The target is a C40 family peptidase from Alcaligenaceae.

Target sequence: MVTRQQLVDEARTWLDVPWRHLGRNRAGIDCVGLGVEVLKSLDLPWHDVPSYSSTPHAGLIAHIKQVCDPIKITDIQPGDVLVFRTAHYPFHVGMVSEKYGKLHVIHATAARRKVVEEPFAHELVGNVTHAFRIRGIE

Starting nanobody, numbered sequentially along the chain: EVQLVESGGGLVQAGGSLRLSCAASGSILSENDNRWYRQAPGKQRELVASINPVGTTYYVDSVKGRFTISRDNAENTLYLQMNSLKPEDTAVYYCWDHDSGGKNTRYWGQGTQVTVSS

The two are predicted to dock like this:
């Protein structure tokens, strides 16, 4: 059975991979792609969107709900999925991790042009709109 | 046909070191996601270390600081330097190569046994 640590470990194999819109491989990946590829690698149920604009659209939440259950933002733990607002839409995603006793987020972001792991603080905390737990984990 | 051939395993006393090698043919390791996995008797195969095409490495906590993954592009060979070995490190170690940018195919080596005696 897949554990929270296995989810985080798998996501961390993607660090520094370049960001690419609709990317789904080690040459480039985007925020949705990272989530999809982690689930695939661990043989968990996954759901992907075949195409979307370079900005997240309203359907993203519905796609996440196909493999995740909503949780309270106050209940987040490593391996959980966060949705963040961007300037005008509530759609960027990342996975919760823990480093040195503090929550972090692993995500592929156009702003940083790659997959990064950065503290869950300041602007990230203020921009969270939804939290989800992947089904089928321990 | 991709082939991965591990070598360098063996019997070593606790506190010792080993260097595992994985020579690849039919695949260019530096373009792919490369990993070492291990499987102890009666346990599931587990990730040990990874190196991705951009050269970023990752280690699971149980080996961090003791093991080093590296890749020699000229020799098309993946390495695992294992220092400060413990009996808990006893397992069959497998080389793994994933061409996620090409045919999206995962390849396994045959495995090499590492036995750490107390």
């Amino acid at each position: 059975m897949v554990t929270r640590q296995q989810l985080v470990d798998e996501a961390r194999t993607w660090l520094d991979v370049p960001w690419r819109h609709l990317g789904r491989n080690r040459a480039g990946i985007d925020c949705v792609g990272l989530g999809v590829e982690v689930l695939k690698s661990l043989d968990l149920p996954w759901h992907d969107v075949p195409s979307y604009s370079s900005t997240p659209h309203a359907g993203l939440i519905a796609h996440i709900k196909q493999v995740c259950d909503p949780i309270k933002i106050t209940d987040i733990q490593p391996g959980d999925v966060l949705v963040f607002r961007t300037a005008h839409y509530p759609f960027h995603v990342g996975m919760v991790s823990e480093k040195y006793g503090k929550l972090h987020v692993i995500h592929a972001t156009a702003a940083r042009r790659k997959v990064v792991e950065e503290p869950f603080a300041h602007e990230l905390v203020g921009n969270v709109t939804h939290a989800f737990r992947i089904r089928g984990i321990e | 046909e991709v082939q991965l051939v591990e070598s360098g395993g063996g019997l070593v006393q606790a506190g010792g070191s080993l260097r595992l090698s994985c020579a690849a043919s039919g695949s260019i390791l530096s373009e792919n996601d490369n990993r070492w996995y291990r499987q102890a008797p009666g346990k599931q195969r587990e990730l040990v270390a990874s190196i991705n095409p951009v050269g970023t490495t990752y280690y699971v906590d149980s080996v961090k600081g003791r093991f080093t993954i590296s890749r020699d592009n000229a020799e098309n060979t993946l390495y695992l330097q294992m220092n400060s070995l413990k009996p808990e490190d006893t397992a069959v170690y497998y080389c793994w190569d994933h061409d996620s940018g090409g045919k999206n195919t995962r390849y396994w080596g045959q495995g090499t046994q590492v036995t750490v005696s107390s």

Every structure and binding outcome here is a computed prediction, with no experiment behind it.

True or false: changing the binder's CDR2 loop with P53S would outperform the starting design.

Prediction: True, by a wide margin. Pro53 only rests against target Arg26, whereas serine hydrogen-bonds to that residue's backbone. Binder Tyr58 also gains a hydrogen bond to target Arg12. A small hydroxyl side chain seems well suited to this spot, and the variant becomes the current lead.

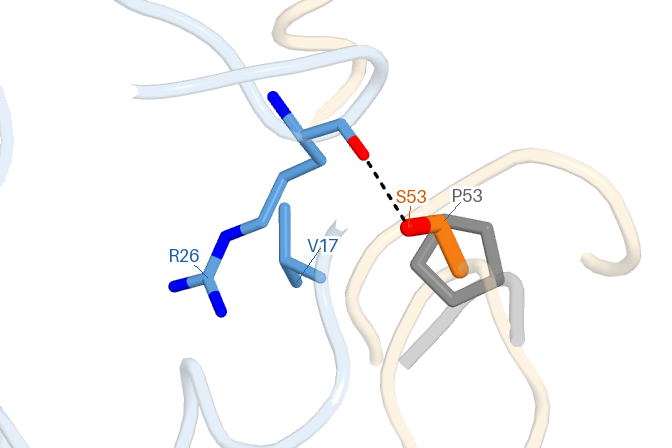
P53S beside target Val17 and Arg26, with the old side chain gray, the new one orange and target residues blue. In every panel, a dashed line is a polar contact in that particular model; the description keeps to bonds found in a majority of the models.

Would you expect E31G and G101L to destabilise the complex?

Prediction: No, the complex is likely stabilised. Binder position 31, in CDR1, has no lasting contact before or after. In CDR3, Gly101 only grazes target Asn25, while leucine packs against Asn25 and Ala27. Binder Val54 also picks up target Val17. The added nonpolar surface may explain the gain, though this round cannot separate the two changes. Both carry forward.

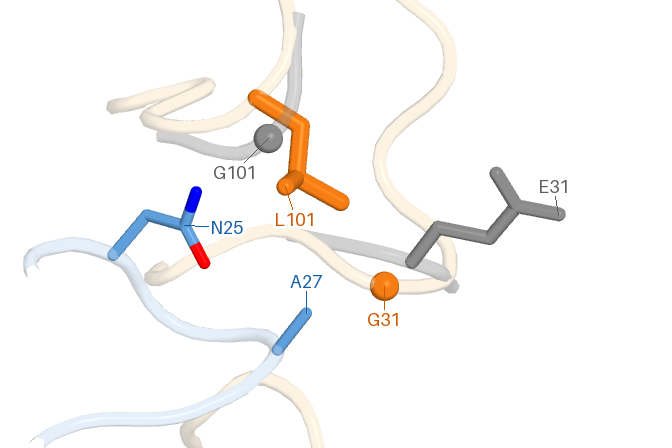
G101L and E31G, shown with target Asn25 and Ala27.

Could S100K and R106K, both in CDR3, boost the binder's affinity?

Prediction: Yes, they likely boost binding. Ser100 touches target Asn25 and hydrogen-bonds to the Arg26 backbone. Lys100 bonds backbone to backbone with Arg26 and lies against it and Ala27. Binder position 106 gives up its hydrogen bond to target Ser41, and the previous round's added packing fades. With contacts both won and lost, the cause is unclear, but both changes join the current lead.

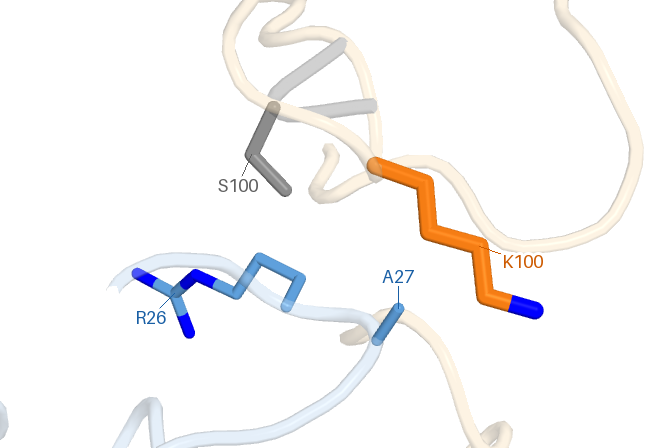
S100K near target Arg26 and Ala27, with the old binder laid onto the new pose.

Gain, loss or no change from R35H with N52F?

Prediction: A large loss. In the current lead, binder Arg35 forms a salt bridge with target Glu10 and a hydrogen bond with Thr13, while binder Asn52 bonds to the target backbone at Thr13 and Leu15. The variant has no reliable binding position. Histidine may be too short, and phenylalanine's ring cannot make those bonds. Neither change is kept.

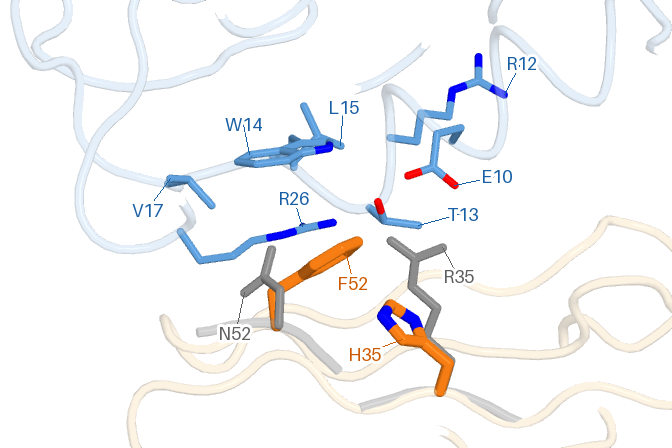
N52F and R35H laid onto the earlier pose, near target Glu10, Thr13 and Leu15.

What do D33E and V54R do to the strength of the complex?

Prediction: They weaken it greatly. In CDR1, Glu33 keeps the salt bridge to target Arg26 but loses aspartate's packing there. Binder position 54 leaves target Asp16 for Arg26 and Ala27. The binder shifts, and although its Lys100 gains a salt bridge to target Glu37, its Arg35 and Ser50 lose hold of target Thr13. The current lead stays.

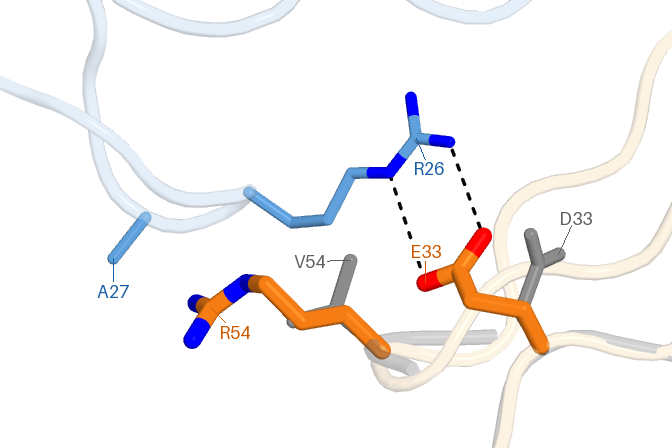
V54R and D33E by target Arg26 and Ala27, with the old binder laid onto the new pose.

True or false: the L101K variant would outperform the current lead.

Prediction: False, it would fall far short. Binder Leu101 now only brushes target Asn25 and Ala27, and lysine makes no stable contact. Yet the binder shifts, pulling its Arg35 off target Thr13. Leucine stays, though its faint contacts do not explain so large an effect.

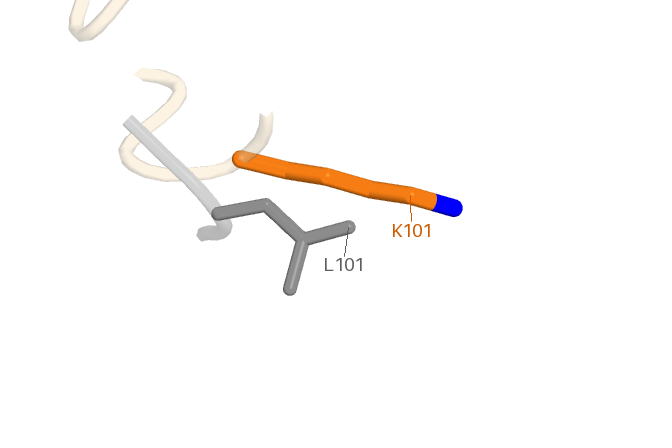
L101K, with the old binder laid onto the new pose and no target residue close enough to draw.

Would you expect S53Y and Y58A to destabilise the complex?

Prediction: Yes, likely severely. No dependable binding arrangement emerges. Alanine lacks the ring and hydroxyl with which binder Tyr58 holds target Asp9 and Arg12, and tyrosine may be too bulky where binder Ser53 meets target Arg26. Either could be responsible, and both are dropped.

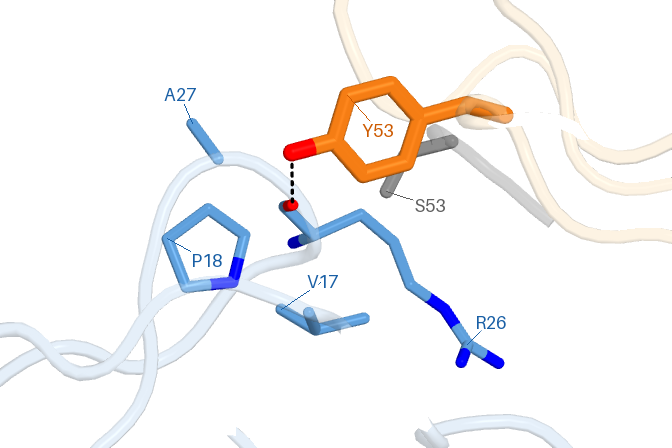
S53Y among target Val17, Pro18, Arg26 and Ala27.

Could S53K boost affinity for the target?

Prediction: No, it likely reduces binding. Lysine lies against target Arg26 and Ala27 but loses serine's hydrogen bond to the Arg26 backbone. Binder Lys100 also loses its contacts with both residues. Extra reach appears a poor trade for those backbone bonds, and serine stays.

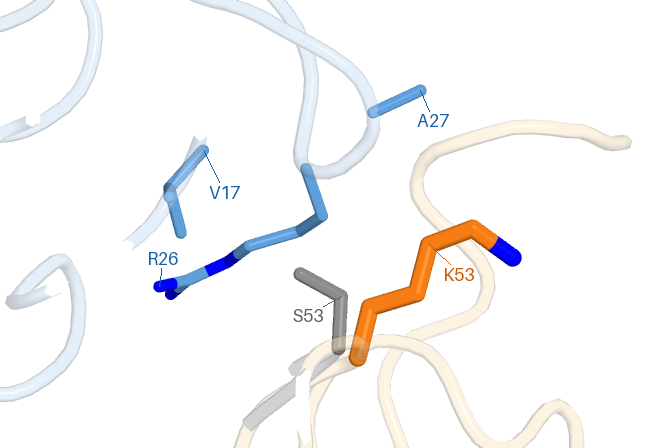
S53K beside target Val17, Arg26 and Ala27.

Gain, loss or no change from L101S?

Prediction: Loss. Serine gives up leucine's light touch on target Asn25 and Ala27, and the binder again shifts, separating its Arg35 from target Thr13. Both polar replacements behave this way, hinting that the nonpolar side chain helps seat CDR3. Leucine is retained.

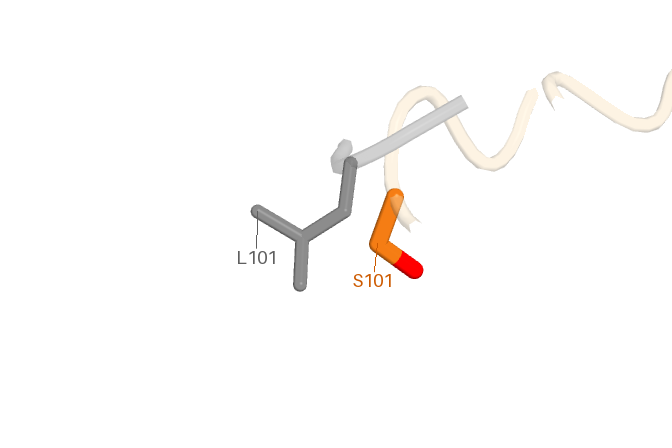
L101S, with the old binder laid onto the new pose and no target residue within drawing range.

What do V54I and G102F do to the strength of the complex?

Prediction: They weaken it sharply. Binder position 54 moves from target Asp16 to Val17 and Pro18, while Phe102 loses glycine's glancing contact with target Asn25. Perhaps more importantly, target Arg26 loses its salt bridge to binder Asp33 and its backbone bond to binder Ser53. Both changes are discarded.

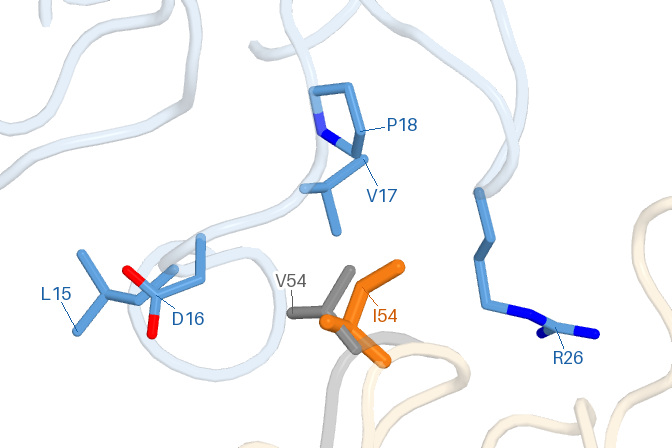
V54I near target Asp16, Val17, Pro18 and Arg26.

True or false: D33W with K100N would outperform the current lead.

Prediction: False, it would do far worse. The variant cannot be placed on the target with confidence. Tryptophan removes the negative charge that pairs with target Arg26, and asparagine replaces the lysine lying along Arg26 and Ala27. Disturbing two partners of one arginine plausibly explains the result. The current lead stands.

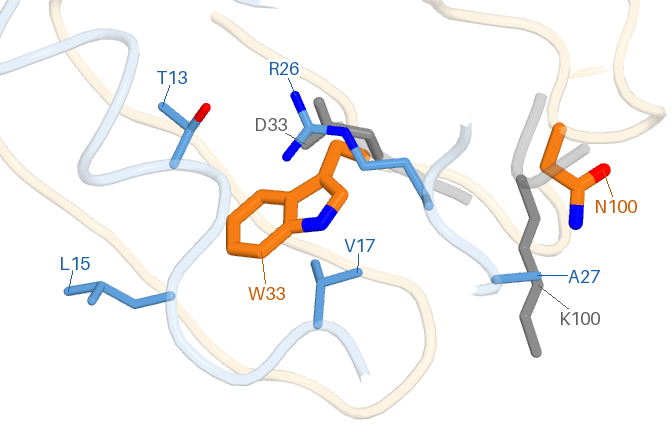
K100N and D33W with target Thr13, Arg26 and Ala27.

Would you expect Y58F and L101I to destabilise the complex?

Prediction: Yes, it is likely destabilised. Binder Phe58 still packs against target Asp9 and Arg12 but, lacking a hydroxyl, hydrogen-bonds to neither. Binder Ile101 settles against target Asn25 and Ala27, while neighbouring Lys100 trades its backbone bond with target Arg26 for a salt bridge to Glu37. The lost hydrogen bonds may outweigh these gains, and the pair is set aside.

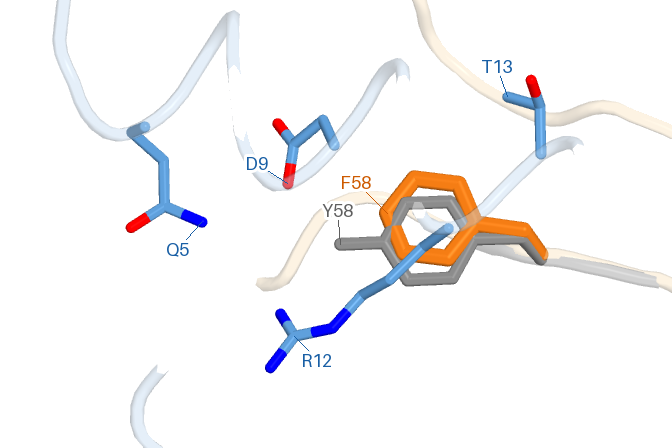
Y58F facing target Gln5, Asp9, Arg12 and Thr13.

Could V54L with L101I boost the binder's affinity?

Prediction: No, it likely reduces binding a great deal. Binder position 54 leaves target Asp16 for Arg26, and this time Ile101 finds no steady partner. The binder shifts and its Arg35 again parts from target Thr13. Even conservative swaps can apparently reseat this interface. Neither is kept.

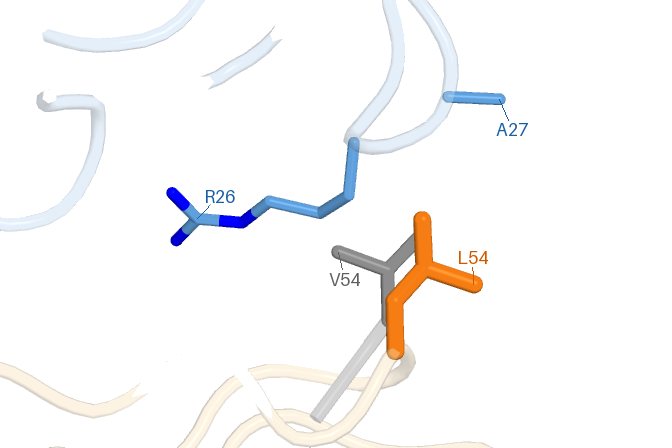
V54L by target Arg26 and Ala27, with the old binder laid onto the new pose.

Gain, loss or no change from R35Q with N52I?

Prediction: A heavy loss. No trustworthy pose is found. Glutamine lacks the charge that pairs binder Arg35 with target Glu10, and isoleucine cannot reproduce asparagine's bonds to the target backbone at Thr13 and Leu15. Either might account for the drop, and the current lead remains.

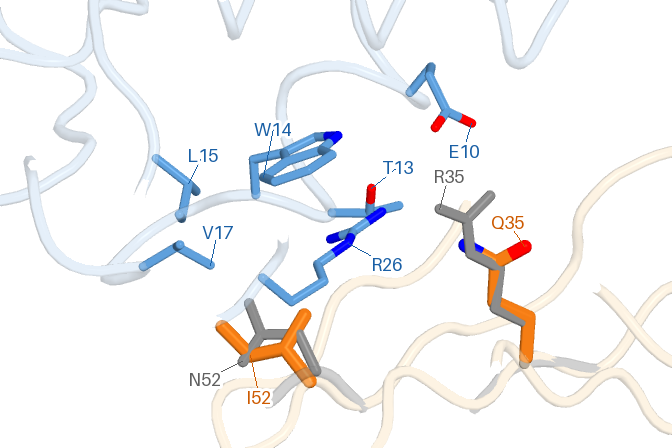
N52I and R35Q laid onto the earlier pose, near target Glu10, Thr13 and Leu15.

What do R35S and Y58F do to the strength of the complex?

Prediction: They weaken it drastically. The binder's placement becomes uncertain. Serine is short and neutral, so it cannot form a salt bridge with target Glu10, and phenylalanine lacks the hydroxyl that bonds to target Asp9 and Arg12. Together they probably remove too much polar contact with this helix. Both are rejected.

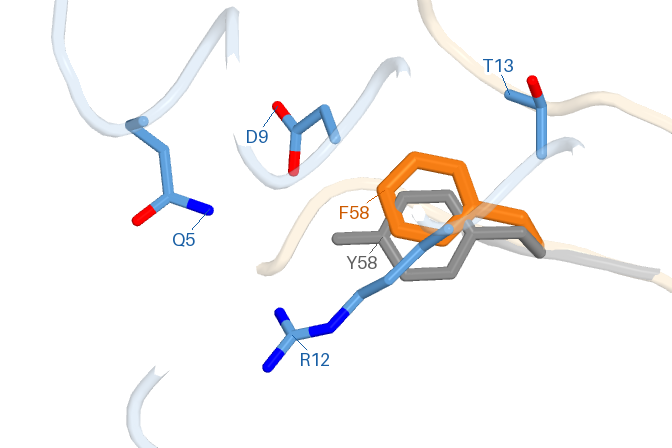
Y58F laid onto the earlier pose, beside target Asp9, Arg12 and Thr13.

True or false: the N52W variant would outperform the current lead.

Prediction: False, it would underperform badly. This change alone leaves no convincing pose, isolating the importance of binder Asn52. Its compact amide bonds to the target backbone at Thr13 and Leu15, where a large indole ring probably cannot fit. Asparagine stays.

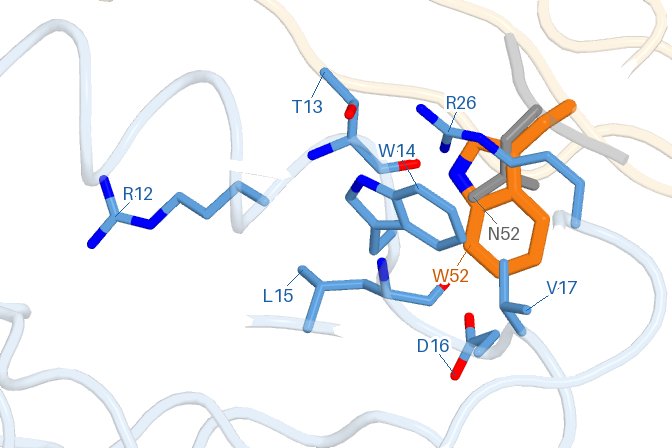
N52W laid onto the earlier pose, near target Thr13, Trp14 and Leu15.

Would you expect S53G and T56S to destabilise the complex?

Prediction: Yes, stability likely falls. Glycine loses serine's contacts with target Arg26. Binder Ser56 still bonds to target Asp16 but, without threonine's methyl group, no longer packs against Leu15. Binder Tyr58 also loses its hydrogen bond to target Arg12. The trimmed atoms seem useful, and neither change is adopted.

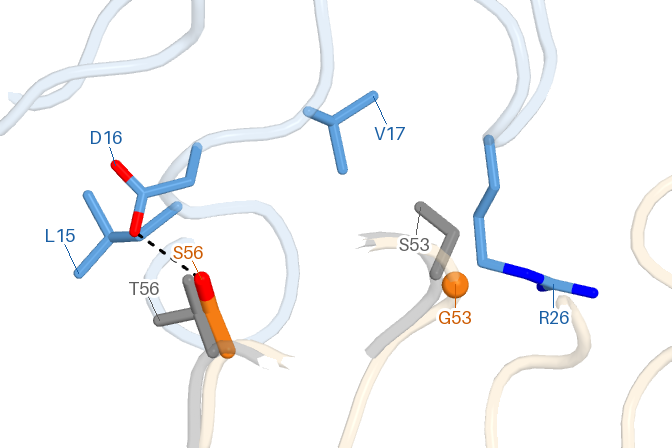
T56S and S53G beside target Leu15, Asp16, Val17 and Arg26.

The best design overall comes from the third round. It carries E31G, P53S, S100K, G101L and R106K, and is predicted to bind far better than the start, with a confidently modelled interface.

Final sequence: EVQLVESGGGLVQAGGSLRLSCAASGSILSGNDNRWYRQAPGKQRELVASINSVGTTYYVDSVKGRFTISRDNAENTLYLQMNSLKPEDTAVYYCWDHDKLGKNTKYWGQGTQVTVSS

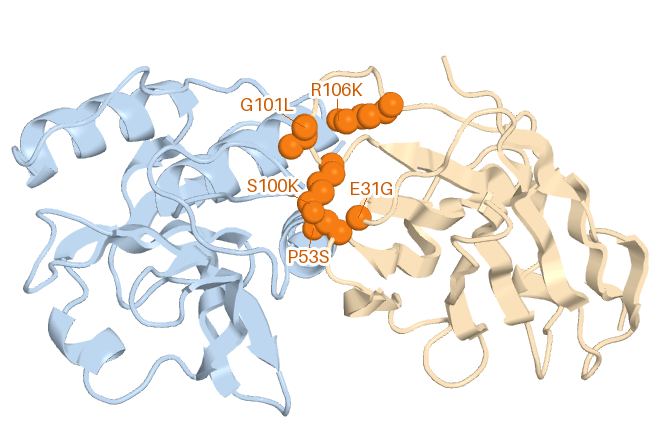
The final complex, with the target pale blue, the binder pale orange and side chains that differ from the start as orange spheres.

The predictions favor a binder that makes well-placed polar contacts with two parts of this target. Along the helix and adjoining loop from Asp9 to Asp16, they favor binder Arg35 for its long, positive side chain, Asn52 for its small amide, and Tyr58 for its ring and hydroxyl, supported by compact Val54 and Thr56. Of these, only Asn52 is tested alone. Around target Arg26, they favor binder Asp33 to pair with the charge, and Ser53 and Lys100 to hydrogen-bond to the backbone, with Ser53 the clearest single gain. Nearby, at binder position 101, leucine fares better than lysine or serine.

The predictions disfavor bulky or nonpolar replacements for these polar contacts, and every variant that enlarges binder position 54 fares poorly, though always alongside another change. They also warn against moving the binder for the sake of new contacts: each variant that pulls binder Arg35 off target Thr13 is expected to bind more weakly, even when it gains a salt bridge elsewhere.